# Designing a nanobody against an MmcQ/YjbR family protein

How do you cover a surface that mixes greasy and aromatic side chains with charged ones, without stranding polar groups away from water? That is the problem posed by this site, formed from the helices, strands and loops of a MmcQ/YjbR family DNA-binding protein from Bacillota. All structures and binding verdicts here are computed, and none has been tested experimentally.

Target sequence: METRPYGELPLVFKLCGKVFAELYPEAGNYKITLKCEPTLADLYRRQFTDAVVRGYHCPRALWPYWNTVYFDKVPHDLIKRMIDHSYLEVVKKLTKVQRAGLPQNE

Starting nanobody: QVQLVESGGGSVQAGGSLRLSCAASGNTSSVFGFGWFRQGPGKEREGVASIFFGGIFIYYTDSVKGRFTISQDNAKNTIYLQMNSLKPEDTAMYFCAGLPFSYSGGVITGSRYYWGRGTQVTVSS

The predicted pose of the binder on its target:
Amino acid sequence: METRPYGELPLVFKLCGKVFAELYPEAGNYKITLKCEPTLADLYRRQFTDAVVRGYHCPRALWPYWNTVYFDKVPHDLIKRMIDHSYLEVVKKLTKVQRAGLPQNE
Amino acid sequence: QVQLVESGGGSVQAGGSLRLSCAASGNTSSVFGFGWFRQGPGKEREGVASIFFGGIFIYYTDSVKGRFTISQDNAKNTIYLQMNSLKPEDTAMYFCAGLPFSYSGGVITGSRYYWGRGTQVTVSS
């Protein structure tokens, strides 16, 4: 009998109302969708063709800015850097007031 | 391989508190997260709380938000679930799980969660 222990997926993580990560933590479907600077996003997709693809269910206009990463297929230290990068890319889109409300030590 | 041993379960009246512990040992660097799951009588196993990527992401199922807190003590390789304001609906066998990378050292897909044996929590009205 198949089980769905996390209910609805992905698990969505936001910064000031803006998505910065969408996580699929279930075995057999490990992936995370992250924001990425467009040049670097393309570089990752070319370097890791089976593990980094355009954002899952992402509209065509957003393809340059979002990657889905099959994080069990990339070096473990790289996934942490990709997560940090996504946070910072979302911070760029925040207002001055929103930025002032962020924790000083990330 | 990761071994997980739960403790701290028991019986408590509604409104009470319990703290579950999960001692992790073995190759703990091979997991990206740990979680607490529960299975009540006649119900499917459900995720309760999880901690991912060393604490960067924390998940709670809606029915426990504000009442349960997951935490991790890296020095002791122990994951905790603090359960406050317990309700009879929280009665279940609680399992600790380790969520492994399925691609580590060339090993591919089909990896299963690592599971503890569980600890019973019973909340009486």

Numbering runs sequentially along each chain, with no antibody scheme. Every replacement is in the binder and is made on the best design so far, the incumbent.

## Round 1

Against the starting design, Phe52→Asn with Leu99→Ile is predicted to leave a far poorer binder. Phe52, in CDR2, originally lies against the target's Tyr6, Leu11, Leu23 and Pro25, while Leu99 only grazes the surface. The variant has no reliable pose, plausibly because a small amide suits that greasy patch badly.

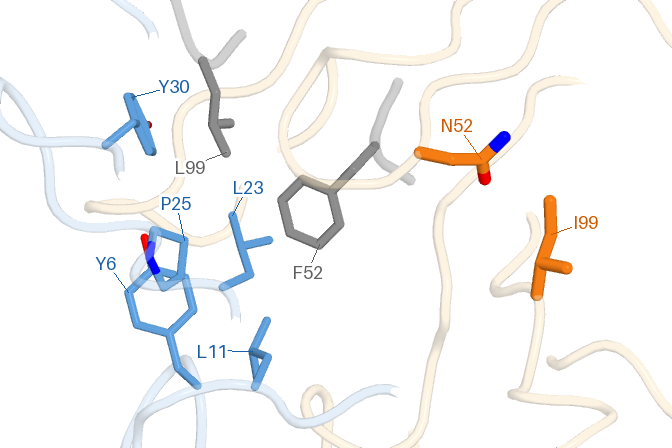
Phe52→Asn and Leu99→Ile near the target's Tyr6, Leu11, Leu23 and Pro25, with old side chains gray, new ones orange and target residues blue. Here and below, any dashes link polar atoms that lie close in one sampled model; the text follows the consensus of the predictions, so the two can differ.

## Round 2

With Phe53→Asp and Ser102→Trp, predicted binding is much weaker than the incumbent's, and no dependable pose emerges. Putting a carboxylate where Phe53 meets the target's Phe71, Ile79 and Ile83 is probably costly. Trp102 also gives up the serine's hydrogen bond to target Asp72.

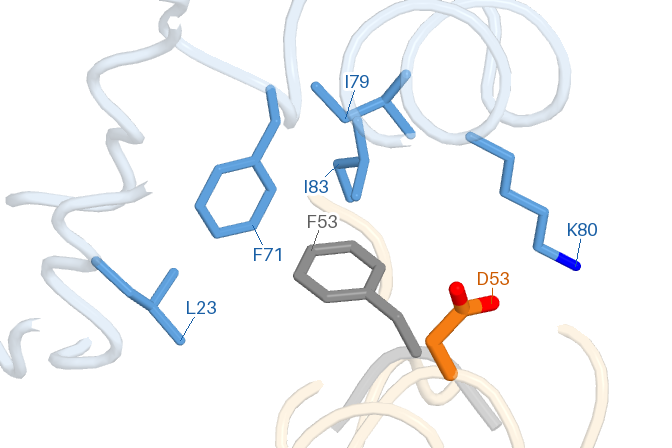
Phe53→Asp, laid onto the earlier pose, beside the target's Phe71, Ile79 and Ile83.

## Round 3

With Phe52→Trp and Ile58→Asp in place, the modelled binder badly underperforms the incumbent. Ile58 only brushes the target's Phe13, whereas Phe52 is well embedded. Extra bulk or the new charge could be responsible, but no trustworthy pose is available to distinguish them.

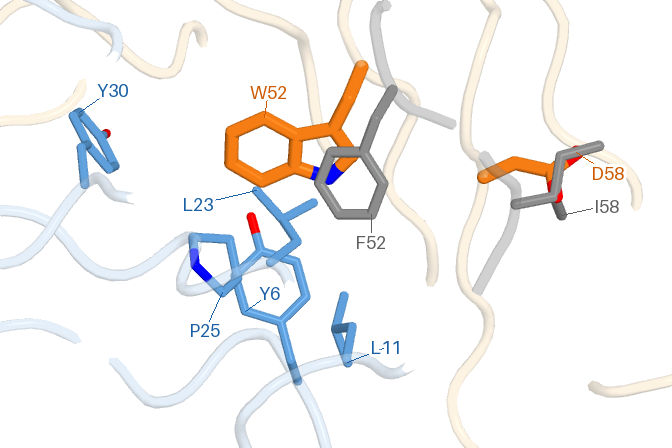
Phe52→Trp and Ile58→Asp with the target's Tyr6, Leu11, Leu23 and Pro25.

## Round 4

With Ser50→Pro and Ser111→Gly, the binder is expected to bind less tightly. Proline still touches the target's Tyr6 but loses serine's hydrogen bond to it, and position 111 stays marginal. New hydrogen bonds to Tyr6 form elsewhere, so contacts alone don't explain the decline.

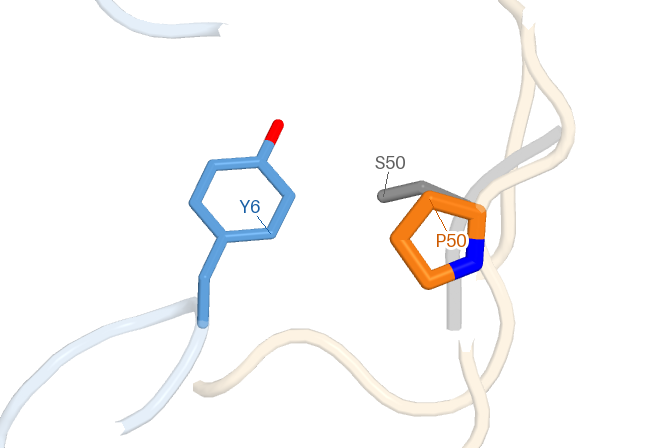
Ser50→Pro beside the target's Tyr6.

## Round 5

Phe53→Leu with Tyr59→Leu is predicted to leave a much poorer binder, with no convincing pose. In the incumbent, Phe53 covers the target's Phe71, Ile79 and Ile83, and Tyr59 covers its Tyr6 and Leu11. Leucine stays hydrophobic, so ring size or shape may matter at one or both positions.

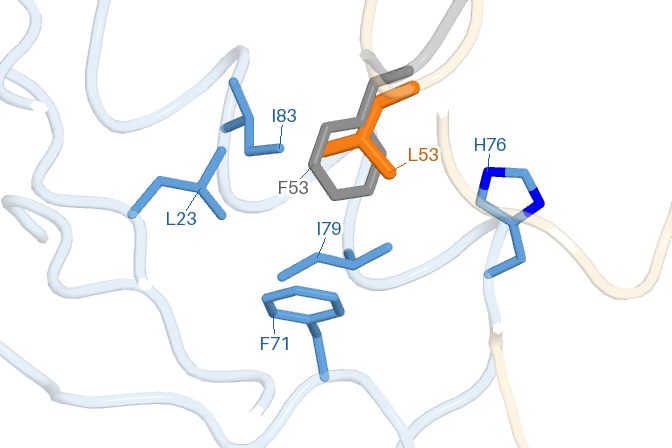
Phe53→Leu near the target's Phe71, Ile79 and Ile83.

## Round 6

Ser50→Phe with Thr109→Asn gives stronger predicted binding, and this becomes the incumbent. Phe50 trades a hydrogen bond for packing against the target's Pro5 and Tyr6, ring-shaped partners that suit a phenyl group. Position 109 makes no steady contact before or after. The pose shifts, and the binder's Tyr59 gains a backbone hydrogen bond while its Gly47 loses one, so Phe50 cannot take sole credit.

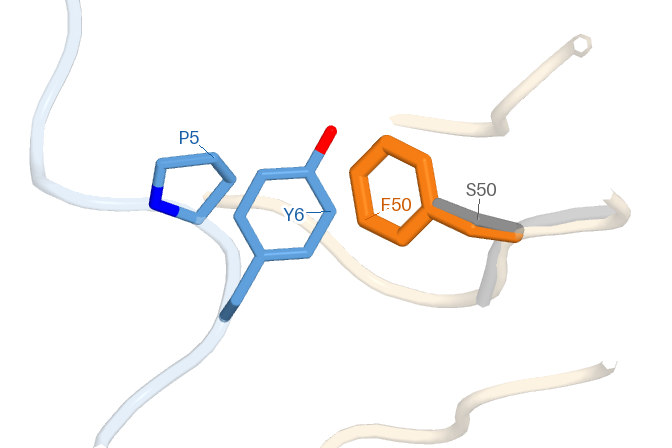
Ser50→Phe against the target's Pro5 and Tyr6.

## Round 7

Carrying Phe50→Trp and Phe52→Val, the binder is computed to fall far short of the incumbent and has no reliable pose. Tryptophan might crowd the target's Pro5 and Tyr6, or valine might be too short to cover its Leu11, Leu23 and Pro25.

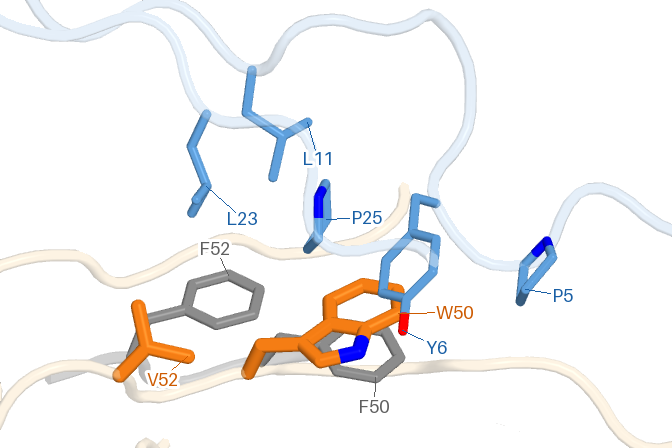
Phe50→Trp and Phe52→Val with the target's Pro5, Tyr6, Leu11, Leu23 and Pro25.

## Round 8

With Phe101→Leu and Ser111→Val, expect about equally tight binding, so the incumbent stays. Leucine keeps this CDR3 position's contacts with the target's Phe71 and His76, suggesting that a ring is dispensable here. Position 111 remains peripheral.

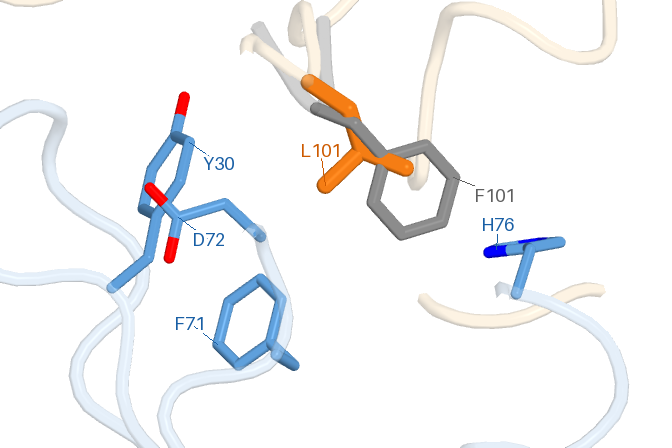
Phe101→Leu beside the target's Phe71 and His76.

## Round 9

Against the incumbent, Phe52→Trp with Phe53→Leu is predicted to make a far poorer binder. Trp52 retains the old ring's partners. Leu53, however, loses the target's Leu23, Phe71 and Ile79 and scarcely reaches Ile83. That lost packing is a likely cause, consistent with round 5.

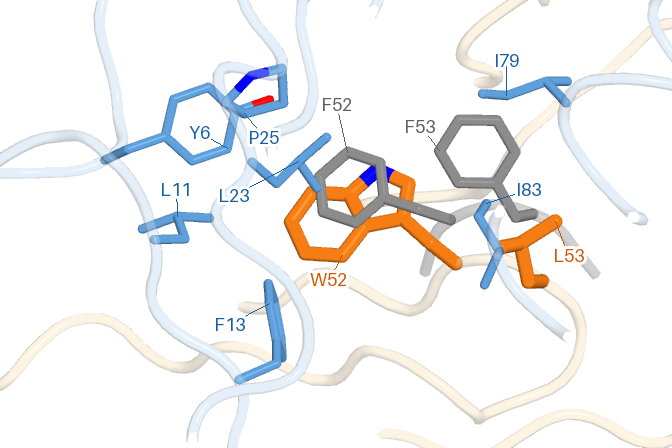
Phe52→Trp and Phe53→Leu among the target's Leu11, Leu23, Pro25, Ile79 and Ile83.

## Round 10

Phe32→His with Phe101→Ala binds much more weakly in the prediction, without a credible pose. Histidine brings polarity to CDR1's contact with the target's Pro25, Tyr30 and Phe71. Alanine removes most of the side chain resting on target Phe71 and His76. Either could hurt.

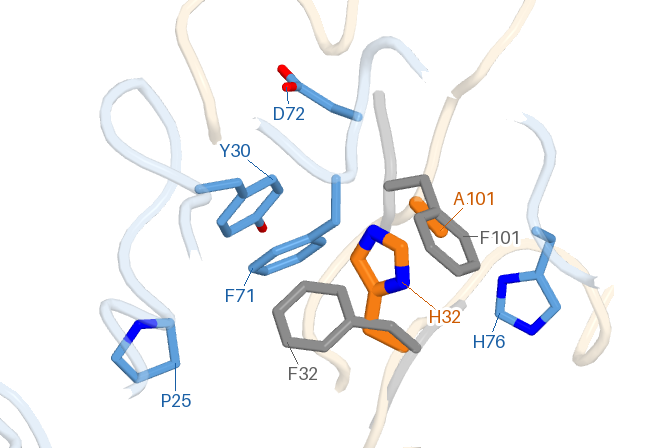
Phe32→His and Phe101→Ala near the target's Pro25, Tyr30, Phe71 and His76.

## Round 11

With Phe50→Leu and Phe57→Tyr, the modelled binder trails the incumbent by a wide margin. Leu50 keeps the target's Tyr6 but loses Pro5. Tyr57 still meets the target's Phe13, Phe20, Ala21, Ile32 and Ile83, a nonpolar setting that may penalize its hydroxyl.

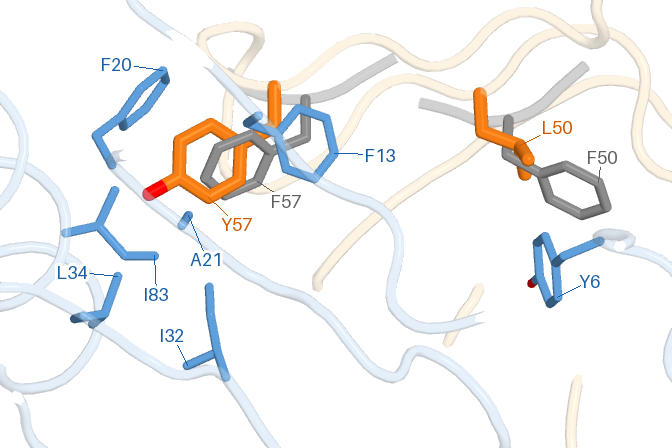
Phe57→Tyr and Phe50→Leu with the target's Tyr6, Phe13, Phe20, Ile32 and Ile83.

## Round 12

With Phe32→Tyr and Ser111→His, binding is expected to be less tight. Tyr32 preserves its packing and adds a hydrogen bond to the backbone of target Pro25, while positions 111 and 113 lose touch with target Glu2. An added hydrogen bond need not repay the cost of taking a hydroxyl out of water, though the cause here is uncertain.

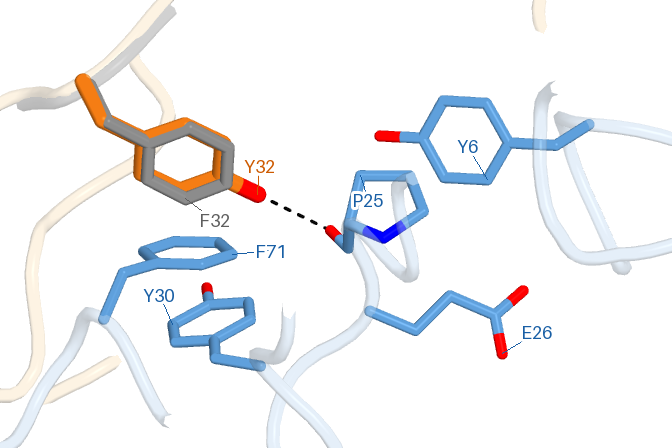
Phe32→Tyr beside the target's Pro25, Tyr30 and Phe71.

## Round 13

Phe57→Leu with Tyr103→Gly is predicted to leave a better binder, and both carry forward. Leu57 keeps the target's Phe13, Phe20 and Ile83 but releases Ala21 and Ile32. Gly103 gives up contact with target Ala27 and a hydrogen bond to the Gly28 backbone. Meanwhile the binder's Phe52 and Tyr59 exchange target Tyr6 for Phe13, and its Ile56 reaches Lys80. Trimming bulk may let CDR2 settle more comfortably.

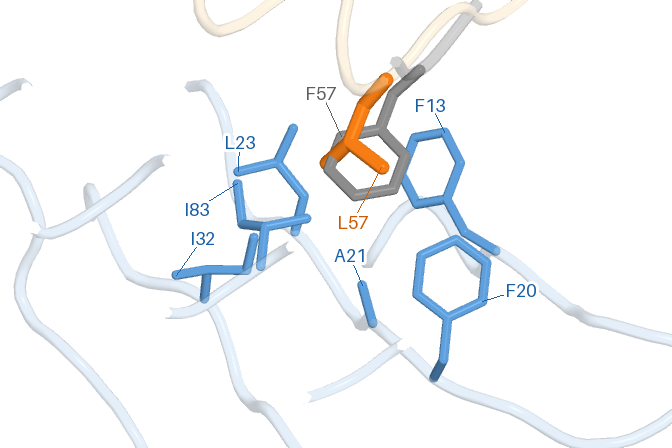
Phe57→Leu near the target's Phe13, Phe20 and Ile83.

## Round 14

Phe52→Asn with Ile56→Arg gives weaker predicted binding than the incumbent. Arg56 forms a salt bridge with the target's Asp84 and rests on Ile83 and Tyr87. Asn52, however, abandons the target's Leu11, Phe13, Leu23 and Pro25, and the pose shifts. The ion pair apparently cannot make up for that packing.

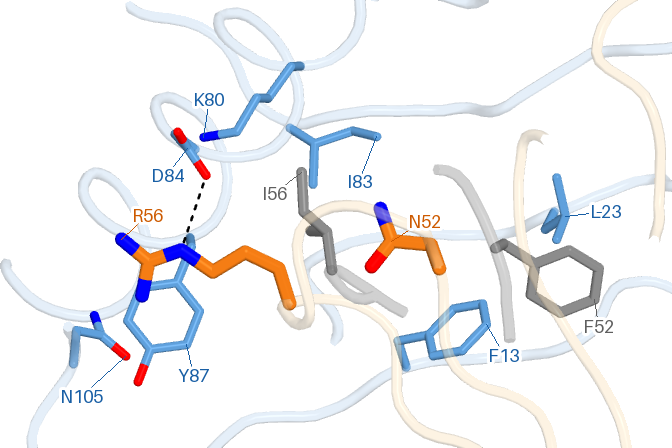
Ile56→Arg and Phe52→Asn with the target's Phe13, Leu23, Ile83, Asp84 and Tyr87.

## Round 15

With Pro100→Tyr and Gly105→Tyr in place, the binder is predicted to underperform the incumbent. Position 100 keeps its backbone hydrogen bond to target Tyr30, and 105 still has no steady partner. The contacts don't account for the loss, which may reflect CDR3's conformational preferences.

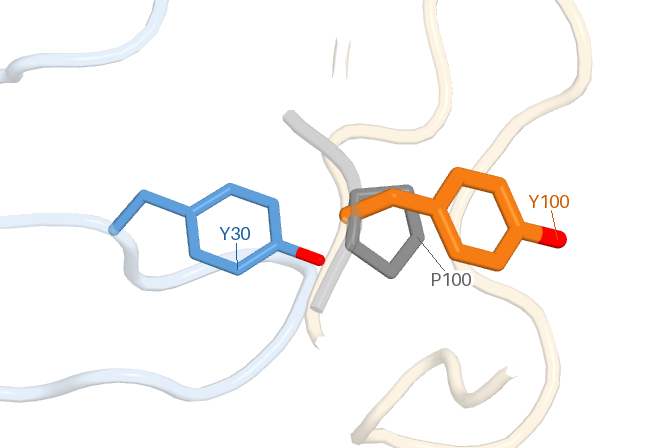
Pro100→Tyr beside the target's Tyr30.

## Round 16

With Ile56→Val and Ser104→Asp, the binder should bind about as tightly, by prediction, and neither is kept. The shorter valine loses the target's Lys80 but holds Ile83, while position 104 remains without lasting contact. Reaching Lys80 seems optional.

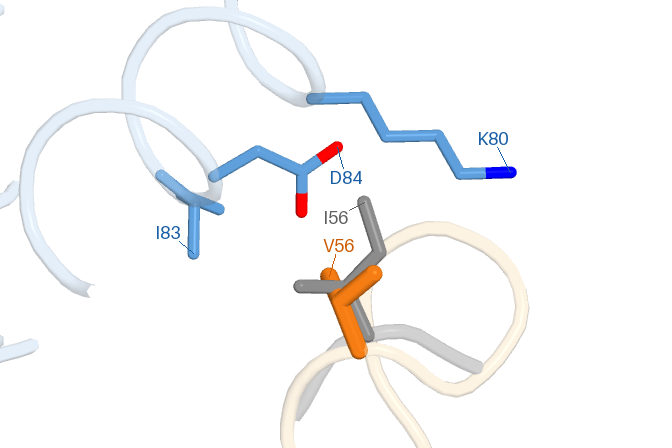
Ile56→Val near the target's Lys80 and Ile83.

## Round 17

Ser104→Pro with Arg112→Leu is predicted to leave the binder essentially unchanged, so the incumbent stands. Leu112 picks up the target's Ala27, and position 104 stays uninvolved. A small contact at the rim seems to buy little.

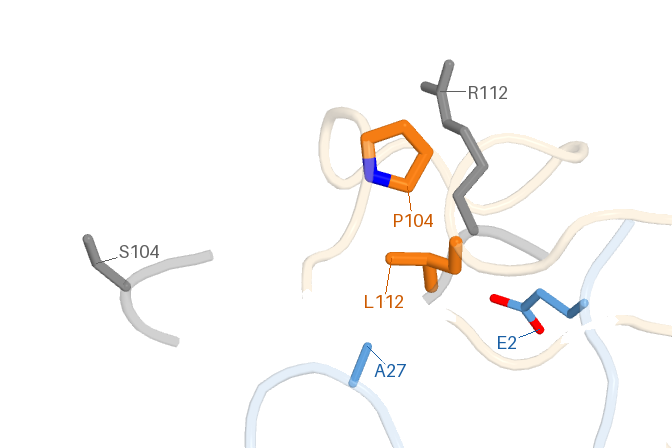
Arg112→Leu and Ser104→Pro with the target's Glu2 and Ala27.

## Round 18

Phe101→Trp with Tyr113→Met binds more strongly in the model and becomes the incumbent. Trp101 keeps the target's Phe71 and His76, exchanges Asp72 for Ile79 and hydrogen-bonds to His76, so indole's broad face and NH both find a use. Met113 settles on target Tyr6, which the tyrosine only skimmed. Either or both may drive the gain.

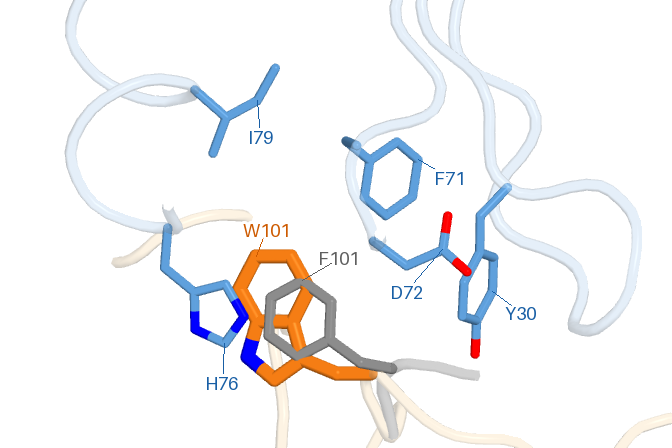
Phe101→Trp among the target's Phe71, His76 and Ile79.

## Round 19

With Pro100→Gly and Trp101→Tyr, the modelled binder underperforms the incumbent. Tyr101 loses both the target's Ile79 and the hydrogen bond to His76. Gly100 retains the backbone bond to target Tyr30 but may loosen the loop.

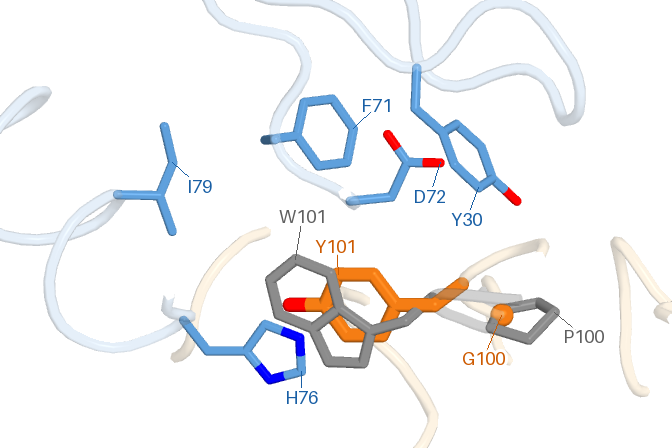
Trp101→Tyr and Pro100→Gly near the target's Tyr30, Phe71, His76 and Ile79.

## The resulting design

The best design is that of round 18, combining Ser50→Phe, Phe57→Leu, Phe101→Trp, Tyr103→Gly, Thr109→Asn and Tyr113→Met. It is predicted to bind far better than the start, with a confidently modelled interface in which Asn109 now hydrogen-bonds to target Thr3.

Final nanobody: QVQLVESGGGSVQAGGSLRLSCAASGNTSSVFGFGWFRQGPGKEREGVAFIFFGGILIYYTDSVKGRFTISQDNAKNTIYLQMNSLKPEDTAMYFCAGLPWSGSGGVINGSRMYWGRGTQVTVSS

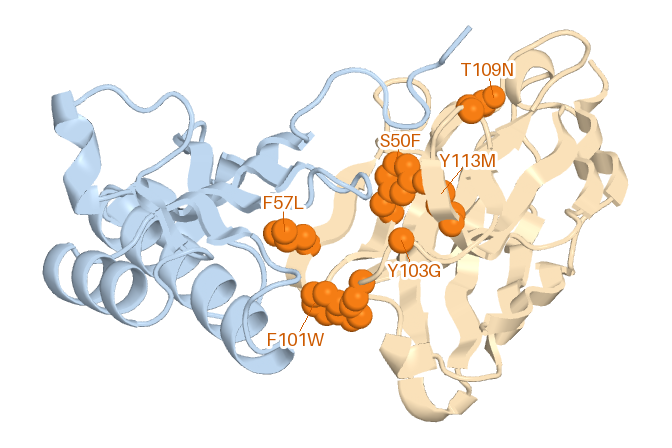
The final complex, with the target pale blue, the binder pale orange and side chains that differ from the start as orange spheres.

## What this target wants

The predictions favor a hydrophobic interface centered on CDR2, though paired replacements leave each position's share inferred. Keep the binder's Phe52 over the target's Leu11, Phe13, Leu23 and Pro25, its Phe53 against Phe71, Ile79 and Ile83, and its Phe32 against Pro25, Tyr30 and Phe71. Every variant that replaces one of these rings fares worse.

Around them, the models favor binder Phe50 and Met113 on target Tyr6, a compact Leu57 against Phe13 and Phe20, and Trp101 to pack on Phe71 and Ile79 while hydrogen-bonding to His76. Binder Tyr59 and Pro100 are best retained, position 56 accepts isoleucine or valine, and 104 and 112 appear tolerant.

The predictions argue against putting charges, amides or hydroxyls into the greasy center, shrinking Phe52 or Phe53, and sacrificing packing for a salt bridge at the edge.